# Side-chain changes in a minibinder against an integrase

A tyrosine, one of two side by side on a helix, is the most distinctive residue of the target site. The target is an integrase from Alphaproteobacteria, possibly a single domain of it; integrases cut and rejoin DNA. The binder is a 63-residue minibinder. Every structure and every verdict on binding below is computed, not measured.

Target sequence: MIEIISDLPVSSLRQRMIDEMNMRRFARKTQIDYIRHVERFAYYLGRPPDTATPEDLRQFQIDQRDAGVGLPTMNSIVSALRFFFTRTLDRPDLSRRLYWTCNGCIIASLQSSVRLR

Starting binder sequence: ERRSKDEAFDRIIMARRASLPPSRREKFRRAIIRAGQRLEKIPDPDDDSLRRIERLLDRKLAQ

This is the structural model for those sequences.
């Protein structure tokens, strides 16, 4: 079975992320959750996750909000993606484009402004 | 072995992505998020549960 996120050497990216988490002594449950979050992001994107752009990240968080993803889950996903971009891809610029979610935060404010029109 | 949930999600997503017109791609992205969340709430999905998730995805794509 070919994984959708494997246009690049996906076993290499997955293994690099696992190695980074192992060096930092992440719990196995956390590692499983982080890998799943990156895989689900890649399915959402339809492209390998290392090809993500700042606009992709913005839209992903808007779509999570609109799909009714709970705040703790959204922030857990932010943690996983920020770790992936910073430590595995060496792209801290992308990590800075992921916003933490709270009541009435940036993603909700953008949708509210459009709706108020 | 891969978890049966991961295999089921792969099949559901790949079947719909392959025939999806470009105009539906944004709805599909949101529907993927909903489908994934629903599947995670089912510890051992049976065929009926998977069909309900497929119908959810198809309904969202039709809206």
């Amino acid at each position: 079975m070919i994984e959708i996120i494997s246009d690049l050497p996906v076993s290499s990216l997955r293994q690099r992320m696992i190695d980074e988490m192992n060096m930092r002594r992440f719990a196995r449950k956390t590692q499983i959750d982080y890998i799943r979050h990156v895989e689900r992001f890649a399915y959402y994107l339809g492209r390998p996750p290392d090809t993500a752009t700042p606009e992709d990240l913005r839209q992903f968080q808007i779509d999570q909000r609109d799909a009714g993803v709970g705040l703790p889950t959204m922030n857990s996903i932010v943690s996983a993606l920020r770790f992936f971009f910073t430590r595995t891809l060496d792209r801290p610029d992308l990590s800075r484009r992921l916003y933490w979610t709270c009541n009435g935060c940036i993603i909700a404010s953008l949708q509210s402004s459009v709706r108020l029109r | 072995e891969r978890r049966s949930k991961d295999e089921a999600f792969d099949r559901i997503i790949m079947a719909r992505r392959a025939s999806l017109p470009p105009s539906r791609r944004e709805k599909f992205r949101r529907a993927i998020i909903r489908a994934g969340q629903r599947l995670e709430k089912i510890p051992d999905p049976d065929d009926d549960s998977l069909r309900r998730i497929e119908r959810l995805l198809d309904r969202k794509l039709a809206q």

That tyrosine is Tyr44 of the target, and its neighbour is Tyr43. Around them the site mixes charges, with Arg14, Arg36 and Arg40 against Glu39, Asp63 and Asp66, and apolar surface from Leu45, Phe60 and Val69. The starting binder has no dependable predicted placement here, so its contacts cannot be read. Each variant below is compared with the parent, the best design up to that point.

## Asp6Gln and Phe9Trp

Asp6Gln with Phe9Trp in the binder is expected to lower affinity for the target. Both positions lie on the binder's first helix. Neither parent nor variant has a reliable modelled placement, so no contact explains the result. One possibility is that glutamine gives up a negative charge that an arginine-rich surface would favour. The parent stays as it was.

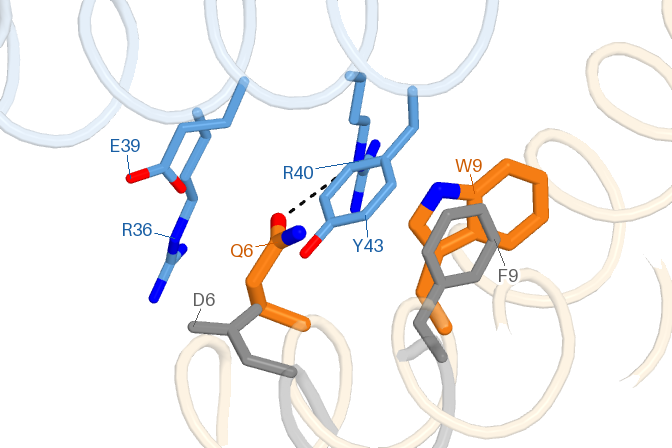
Binder changes Asp6Gln and Phe9Trp near target Arg36, Glu39, Arg40 and Tyr43, with old side chains gray, new ones orange and target residues blue. The close-ups each come from a single predicted structure, whose polar contacts are dashed; only those that persist from model to model count as bonds in the text.

## Gln37Asn

The Gln37Asn change seems to help, as far as prediction can tell. Position 37 is on the binder's second helix. The parent offers no trustworthy contact for Gln37, whereas Asn37 is modelled against Val69 in a target loop. The shorter side chain may fit better beside that small apolar residue. This variant becomes the parent.

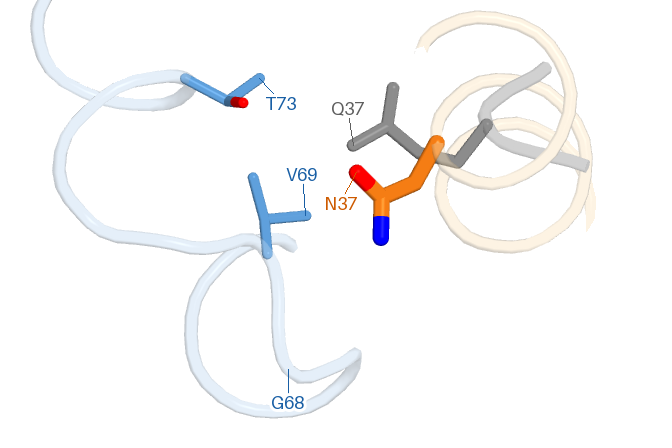
The binder change Gln37Asn beside target Gly68, Val69 and Thr73.

## Ile13Thr, Met14Gln and Arg29Lys

With Ile13Thr, Met14Gln and Arg29Lys together, predicted binding weakens greatly. In the parent, Met14 rests against target Tyr43, Ile13 just grazes the same ring, and Arg29 lies along Tyr44. The variant loses any confident placement. Two apolar side chains turn polar beside an aromatic ring, which probably costs contact, but the three changes cannot be separated. The parent is kept.

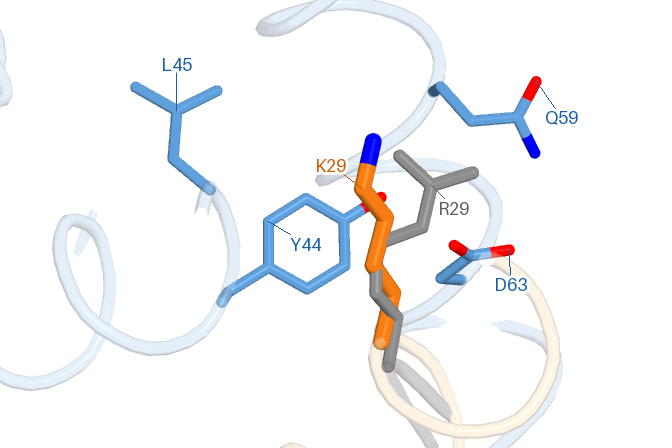
The binder change Arg29Lys near target Tyr44, Leu45, Gln59 and Asp63.

## Arg29Phe

What the Arg29Phe variant does to predicted binding, relative to the parent, is reduce it severely. Arg29 lies against target Tyr44, and with phenylalanine the placement is no longer reliable. Ring against ring might look attractive, but the change also removes a positive charge from a site that includes Asp63, a likely part of the cost. The parent does not change.

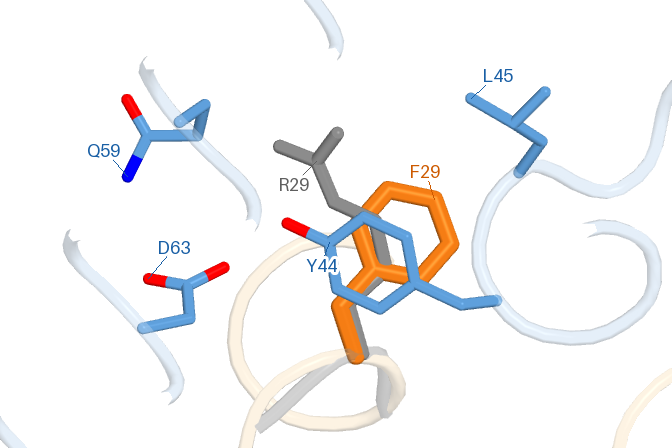
The binder change Arg29Phe, laid onto the earlier design's pose, near target Tyr44, Leu45, Gln59 and Asp63.

## Arg29Lys and Ile33Val

Under Arg29Lys and Ile33Val, the interface with the target is predicted to become far stronger. Lys29 keeps the contact with Tyr44 and adds Leu45. Val33 touches the same target residues as Ile33 did: Tyr44, Phe60, Asp63 and Gln64. Elsewhere, binder Arg17 gains a hydrogen bond to the backbone of Tyr44, while binder Asp6 loses its salt bridge with Arg40. Lysine preserves the positive charge, which may be why it is tolerated here, though the pair shares the credit. This variant is the new parent.

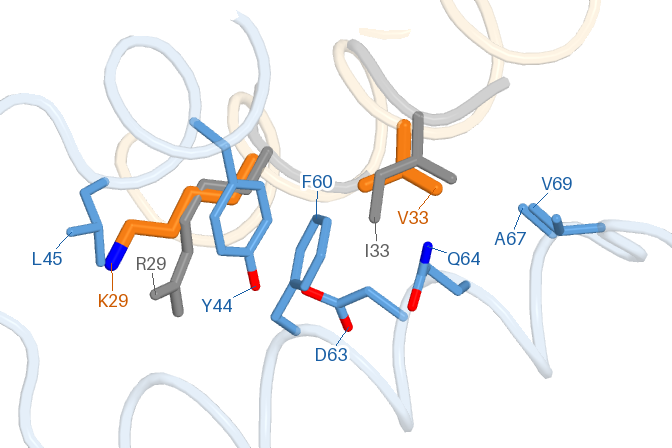
Binder changes Arg29Lys and Ile33Val near target Tyr44, Leu45, Phe60, Asp63, Gln64, Ala67 and Val69.

## Phe9Leu and Glu40Leu

Phe9Leu with Glu40Leu in the binder is expected to lower affinity for the target by a wide margin. In the parent, Phe9 lies against target Arg40, and Glu40, near the end of the second helix, forms a salt bridge with Arg36. The variant has no confident placement. Leucine at 40 cannot pair with an arginine, a plausible part of the loss, but Phe9Leu may contribute too. The parent stands.

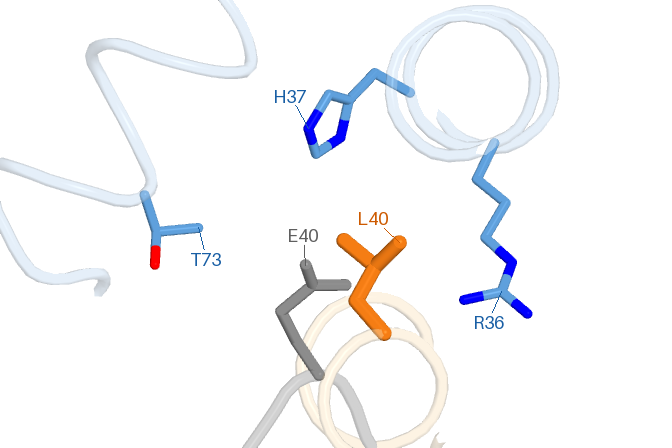
The binder change Glu40Leu near target Arg36, His37 and Thr73.

## Glu40Asp

The Glu40Asp change seems to hurt, according to the prediction. Asp40 keeps the negative charge and pairs with both Arg36 and Arg40 of the target, and the binder's Gly36 backbone gains a hydrogen bond to Arg40. Yet the whole pose shifts: Asp10 loses its salt bridge with Arg40, and Arg17 its hydrogen bond to the Tyr44 backbone. Those losses may outweigh the gains. The parent remains in place.

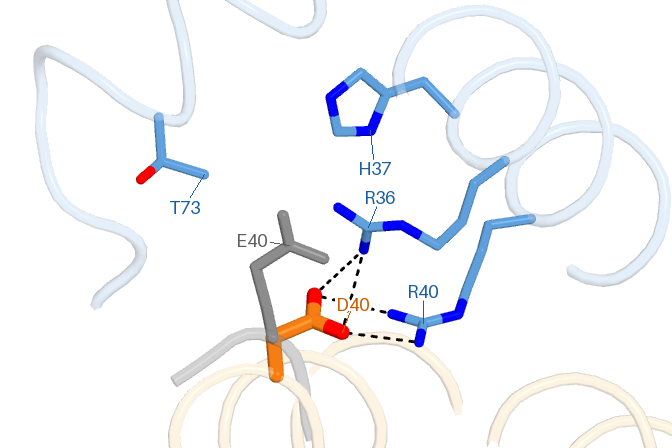
The binder change Glu40Asp near target Arg36, His37, Arg40 and Thr73.

## Met14Gly, Arg30Tyr and Gly36Lys

With Met14Gly, Arg30Tyr and Gly36Lys, predicted binding weakens drastically. The parent's Met14 covers target Tyr43, while Arg30 and Gly36 only skim Asp63 and Arg40. None of these contacts can be placed with confidence in the variant. Glycine has no side chain to set against Tyr43, a likely cost, although the other two changes are not cleared. The parent is retained.

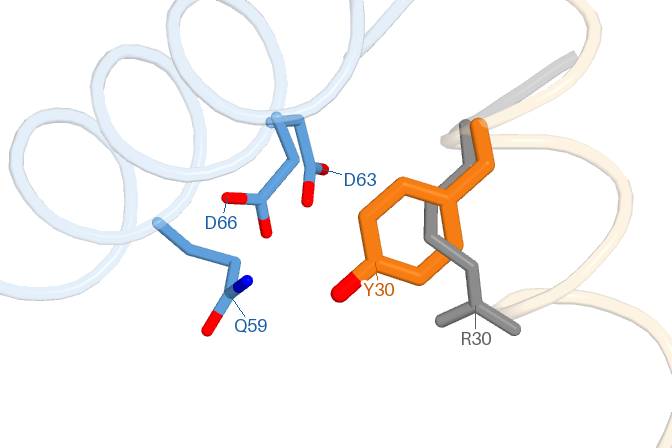
The binder change Arg30Tyr, laid onto the earlier design's pose, near target Gln59, Asp63 and Asp66.

## Ala18Ile, Ile32Tyr and Val33Tyr

What the Ala18Ile, Ile32Tyr and Val33Tyr variant does to predicted binding, relative to the parent, is reduce it heavily. Ala18 makes no steady contact. Ile32 sits on target Tyr44, and Val33 nestles among Tyr44, Phe60, Asp63 and Gln64. The variant has no dependable placement. Two bulky tyrosines probably do not fit where compact aliphatic side chains did, but the three changes are not resolved individually. The parent is unchanged.

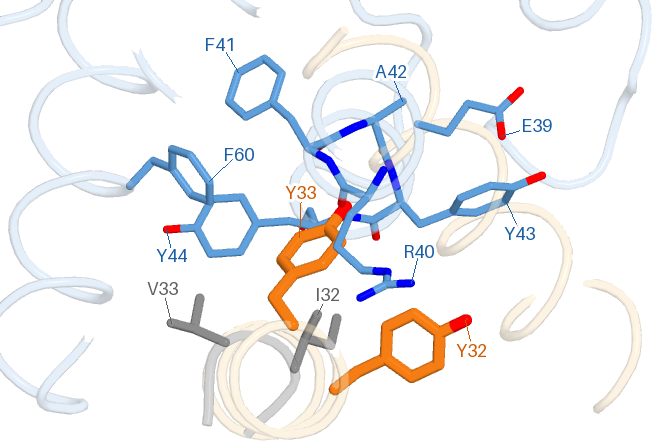
Binder changes Ile32Tyr and Val33Tyr, laid onto the earlier design's pose, near target Glu39, Arg40, Phe41, Ala42, Tyr43, Tyr44 and Phe60.

## Arg3His and Asn37Ser

Under Arg3His and Asn37Ser, the interface with the target is predicted to become much weaker. Arg3 sits near two target residues of like charge, Arg14 and Arg28, so its loss alone does not obviously explain the drop. Asn37 rests on Val69, and the smaller serine may reach it less well. The variant's placement is unreliable, and the two effects stay entangled. The parent carries on.

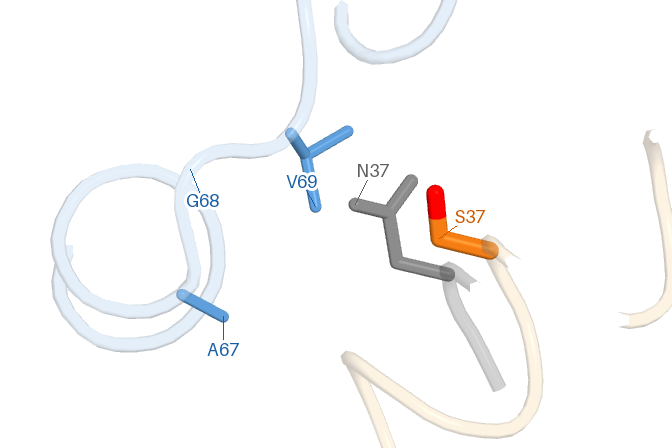
The binder change Asn37Ser near target Ala67, Gly68 and Val69.

## Asp10Asn, Arg38Glu and Glu40Asp

Asp10Asn, Arg38Glu and Glu40Asp together in the binder are expected to raise affinity for the target. Asp10 paired with target Arg40 but also sat close to Glu39, a like charge. Asn10 instead hydrogen-bonds to Glu39 and still lies against Tyr43. Asp40 trades the salt bridge with Arg36 for one with Arg40, which also receives a hydrogen bond from the Gly36 backbone. Position 38 has no steady contact before or after. Easing the repulsion at Glu39 is a reasonable explanation, but the credit belongs to the set. This variant becomes the parent.

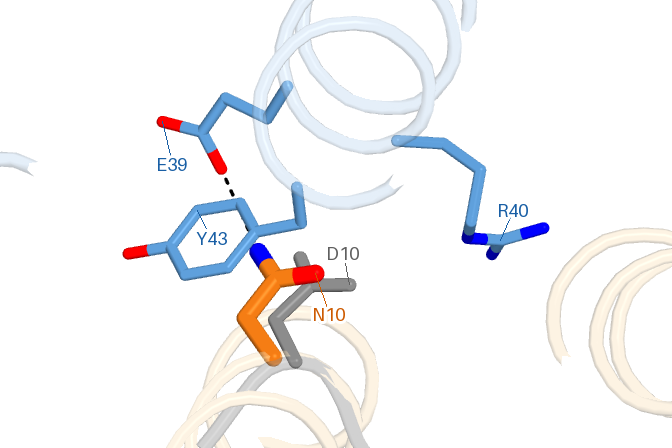
The binder change Asp10Asn near target Glu39, Arg40 and Tyr43.

## Glu26Asp

The Glu26Asp change seems to do nothing of note to predicted binding. Glu26, early in the second helix, only brushes target Gln59, and the shorter Asp26 has no steady contact. So slight a contact probably has little to lose. The parent is not replaced.

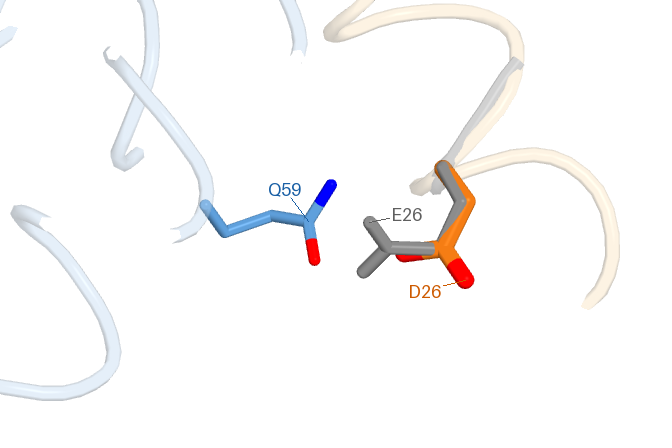
The binder change Glu26Asp near target Gln59.

## Phe9Glu

With Phe9Glu, predicted binding weakens sharply. Phe9 lies against target Arg40, and a glutamate there might be expected to attract the arginine. Instead the confident placement disappears. The apolar surface of phenylalanine seems to matter more here than an added charge, and this time no other change shares the blame. The parent holds.

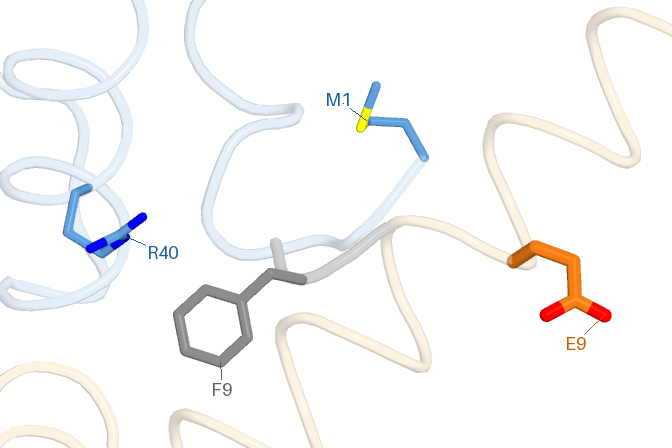
The binder change Phe9Glu, laid onto the earlier design's pose, near target Met1 and Arg40.

## Asp6Ala, Phe9Trp and Arg30Asn

What the Asp6Ala, Phe9Trp and Arg30Asn variant does to predicted binding, relative to the parent, is cut it badly. Asp6 forms a salt bridge with target Arg36, Phe9 covers Arg40, and Arg30 lies on Asp63. The variant keeps no reliable placement. Alanine cannot replace the charge pairing with Arg36, a probable part of the loss, though the three changes are not separated. The parent stays.

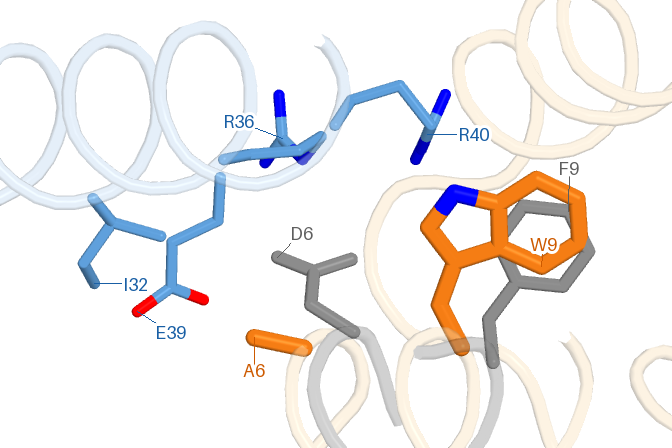
Binder changes Asp6Ala and Phe9Trp, laid onto the earlier design's pose, near target Ile32, Arg36, Glu39 and Arg40.

## Arg3Phe, Phe9Ile and Asn10Asp

Under Arg3Phe, Phe9Ile and Asn10Asp, the interface with the target is predicted to become far weaker. Here the contacts remain readable. Phe3 loses Arg3's salt bridge with Glu39, and Ile9 scarcely reaches Arg40. Asp10 returns a negative charge to Glu39's side, while bonding to Tyr43 and still resting on it. Arg17 also loses its hydrogen bonds to the backbones of Tyr43 and Tyr44. So many lost contacts at once probably account for the drop. The parent is kept.

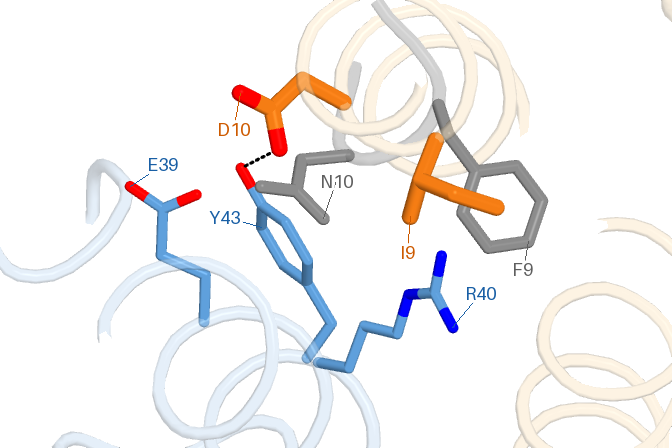
Binder changes Phe9Ile and Asn10Asp near target Glu39, Arg40 and Tyr43.

## Lys29Phe, Val33Trp and Asp40Tyr

Lys29Phe, Val33Trp and Asp40Tyr in the binder are expected to lower affinity for the target substantially. Lys29 lies on Tyr44, Val33 fills the space by Tyr44, Phe60, Asp63 and Gln64, and Asp40 pairs with Arg40. No confident placement survives. Tryptophan is probably too large for valine's place, but any of the three could be responsible. The parent is again unchanged.

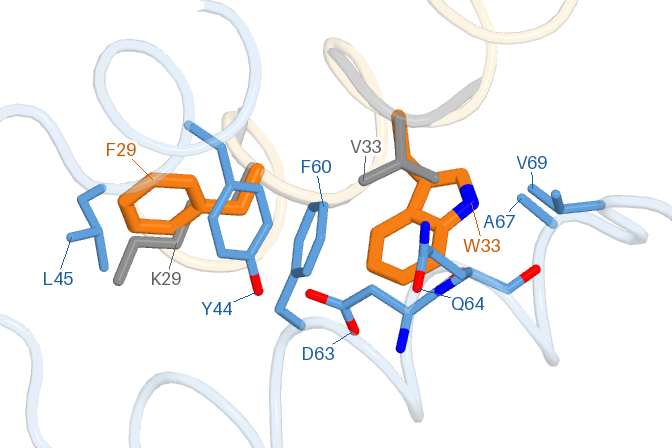
Binder changes Lys29Phe and Val33Trp, laid onto the earlier design's pose, near target Tyr44, Leu45, Phe60, Asp63, Gln64, Ala67 and Val69.

## The best design

The best design overall is the Asp10Asn, Arg38Glu and Glu40Asp variant, which also carries Gln37Asn, Arg29Lys and Ile33Val. It is predicted to bind far better than the starting binder, with a confident interface.

Final binder sequence: ERRSKDEAFNRIIMARRASLPPSRREKFKRAIVRAGNELDKIPDPDDDSLRRIERLLDRKLAQ

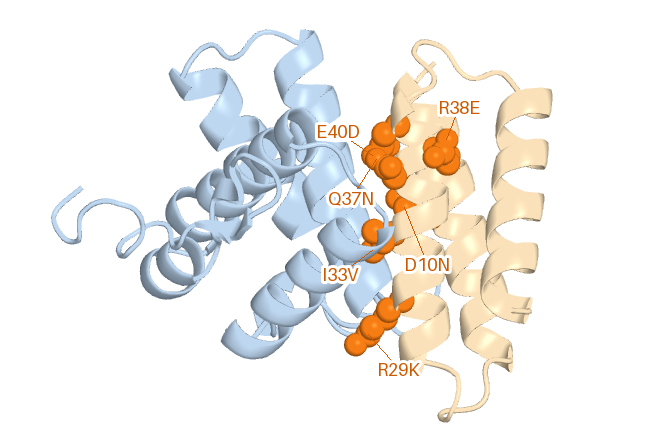
The whole final complex, with the target pale blue, the binder pale orange and the side chains that differ from the start shown as orange spheres.

## What this target wants from a binder

The predictions favor a two-helix binder that covers the target's tyrosine pair and answers its charges. On the first helix, Phe9 against Arg40 is the firmest requirement: glutamate fails there alone, and leucine, isoleucine and tryptophan appear only in losing combinations. Apolar side chains at 13 and 14 suit Tyr43, an acid at 6 suits Arg36, and asparagine at 10 suits Glu39, though these rest on combined changes. Arg17 adds hydrogen bonds to the tyrosines' backbone.

On the second helix, position 29 favors a long, positively charged side chain over Tyr44; phenylalanine fails there alone. Positions 32 and 33 favor compact aliphatic residues, and large aromatics are best avoided. Asparagine at 37 beats glutamine beside Val69, and serine looks doubtful. Position 40 favors an acid facing the arginines, but the choice depends on context: aspartate hurts alone and belongs to a winning set once position 10 is asparagine and position 38 glutamate. Position 26 appears to matter little.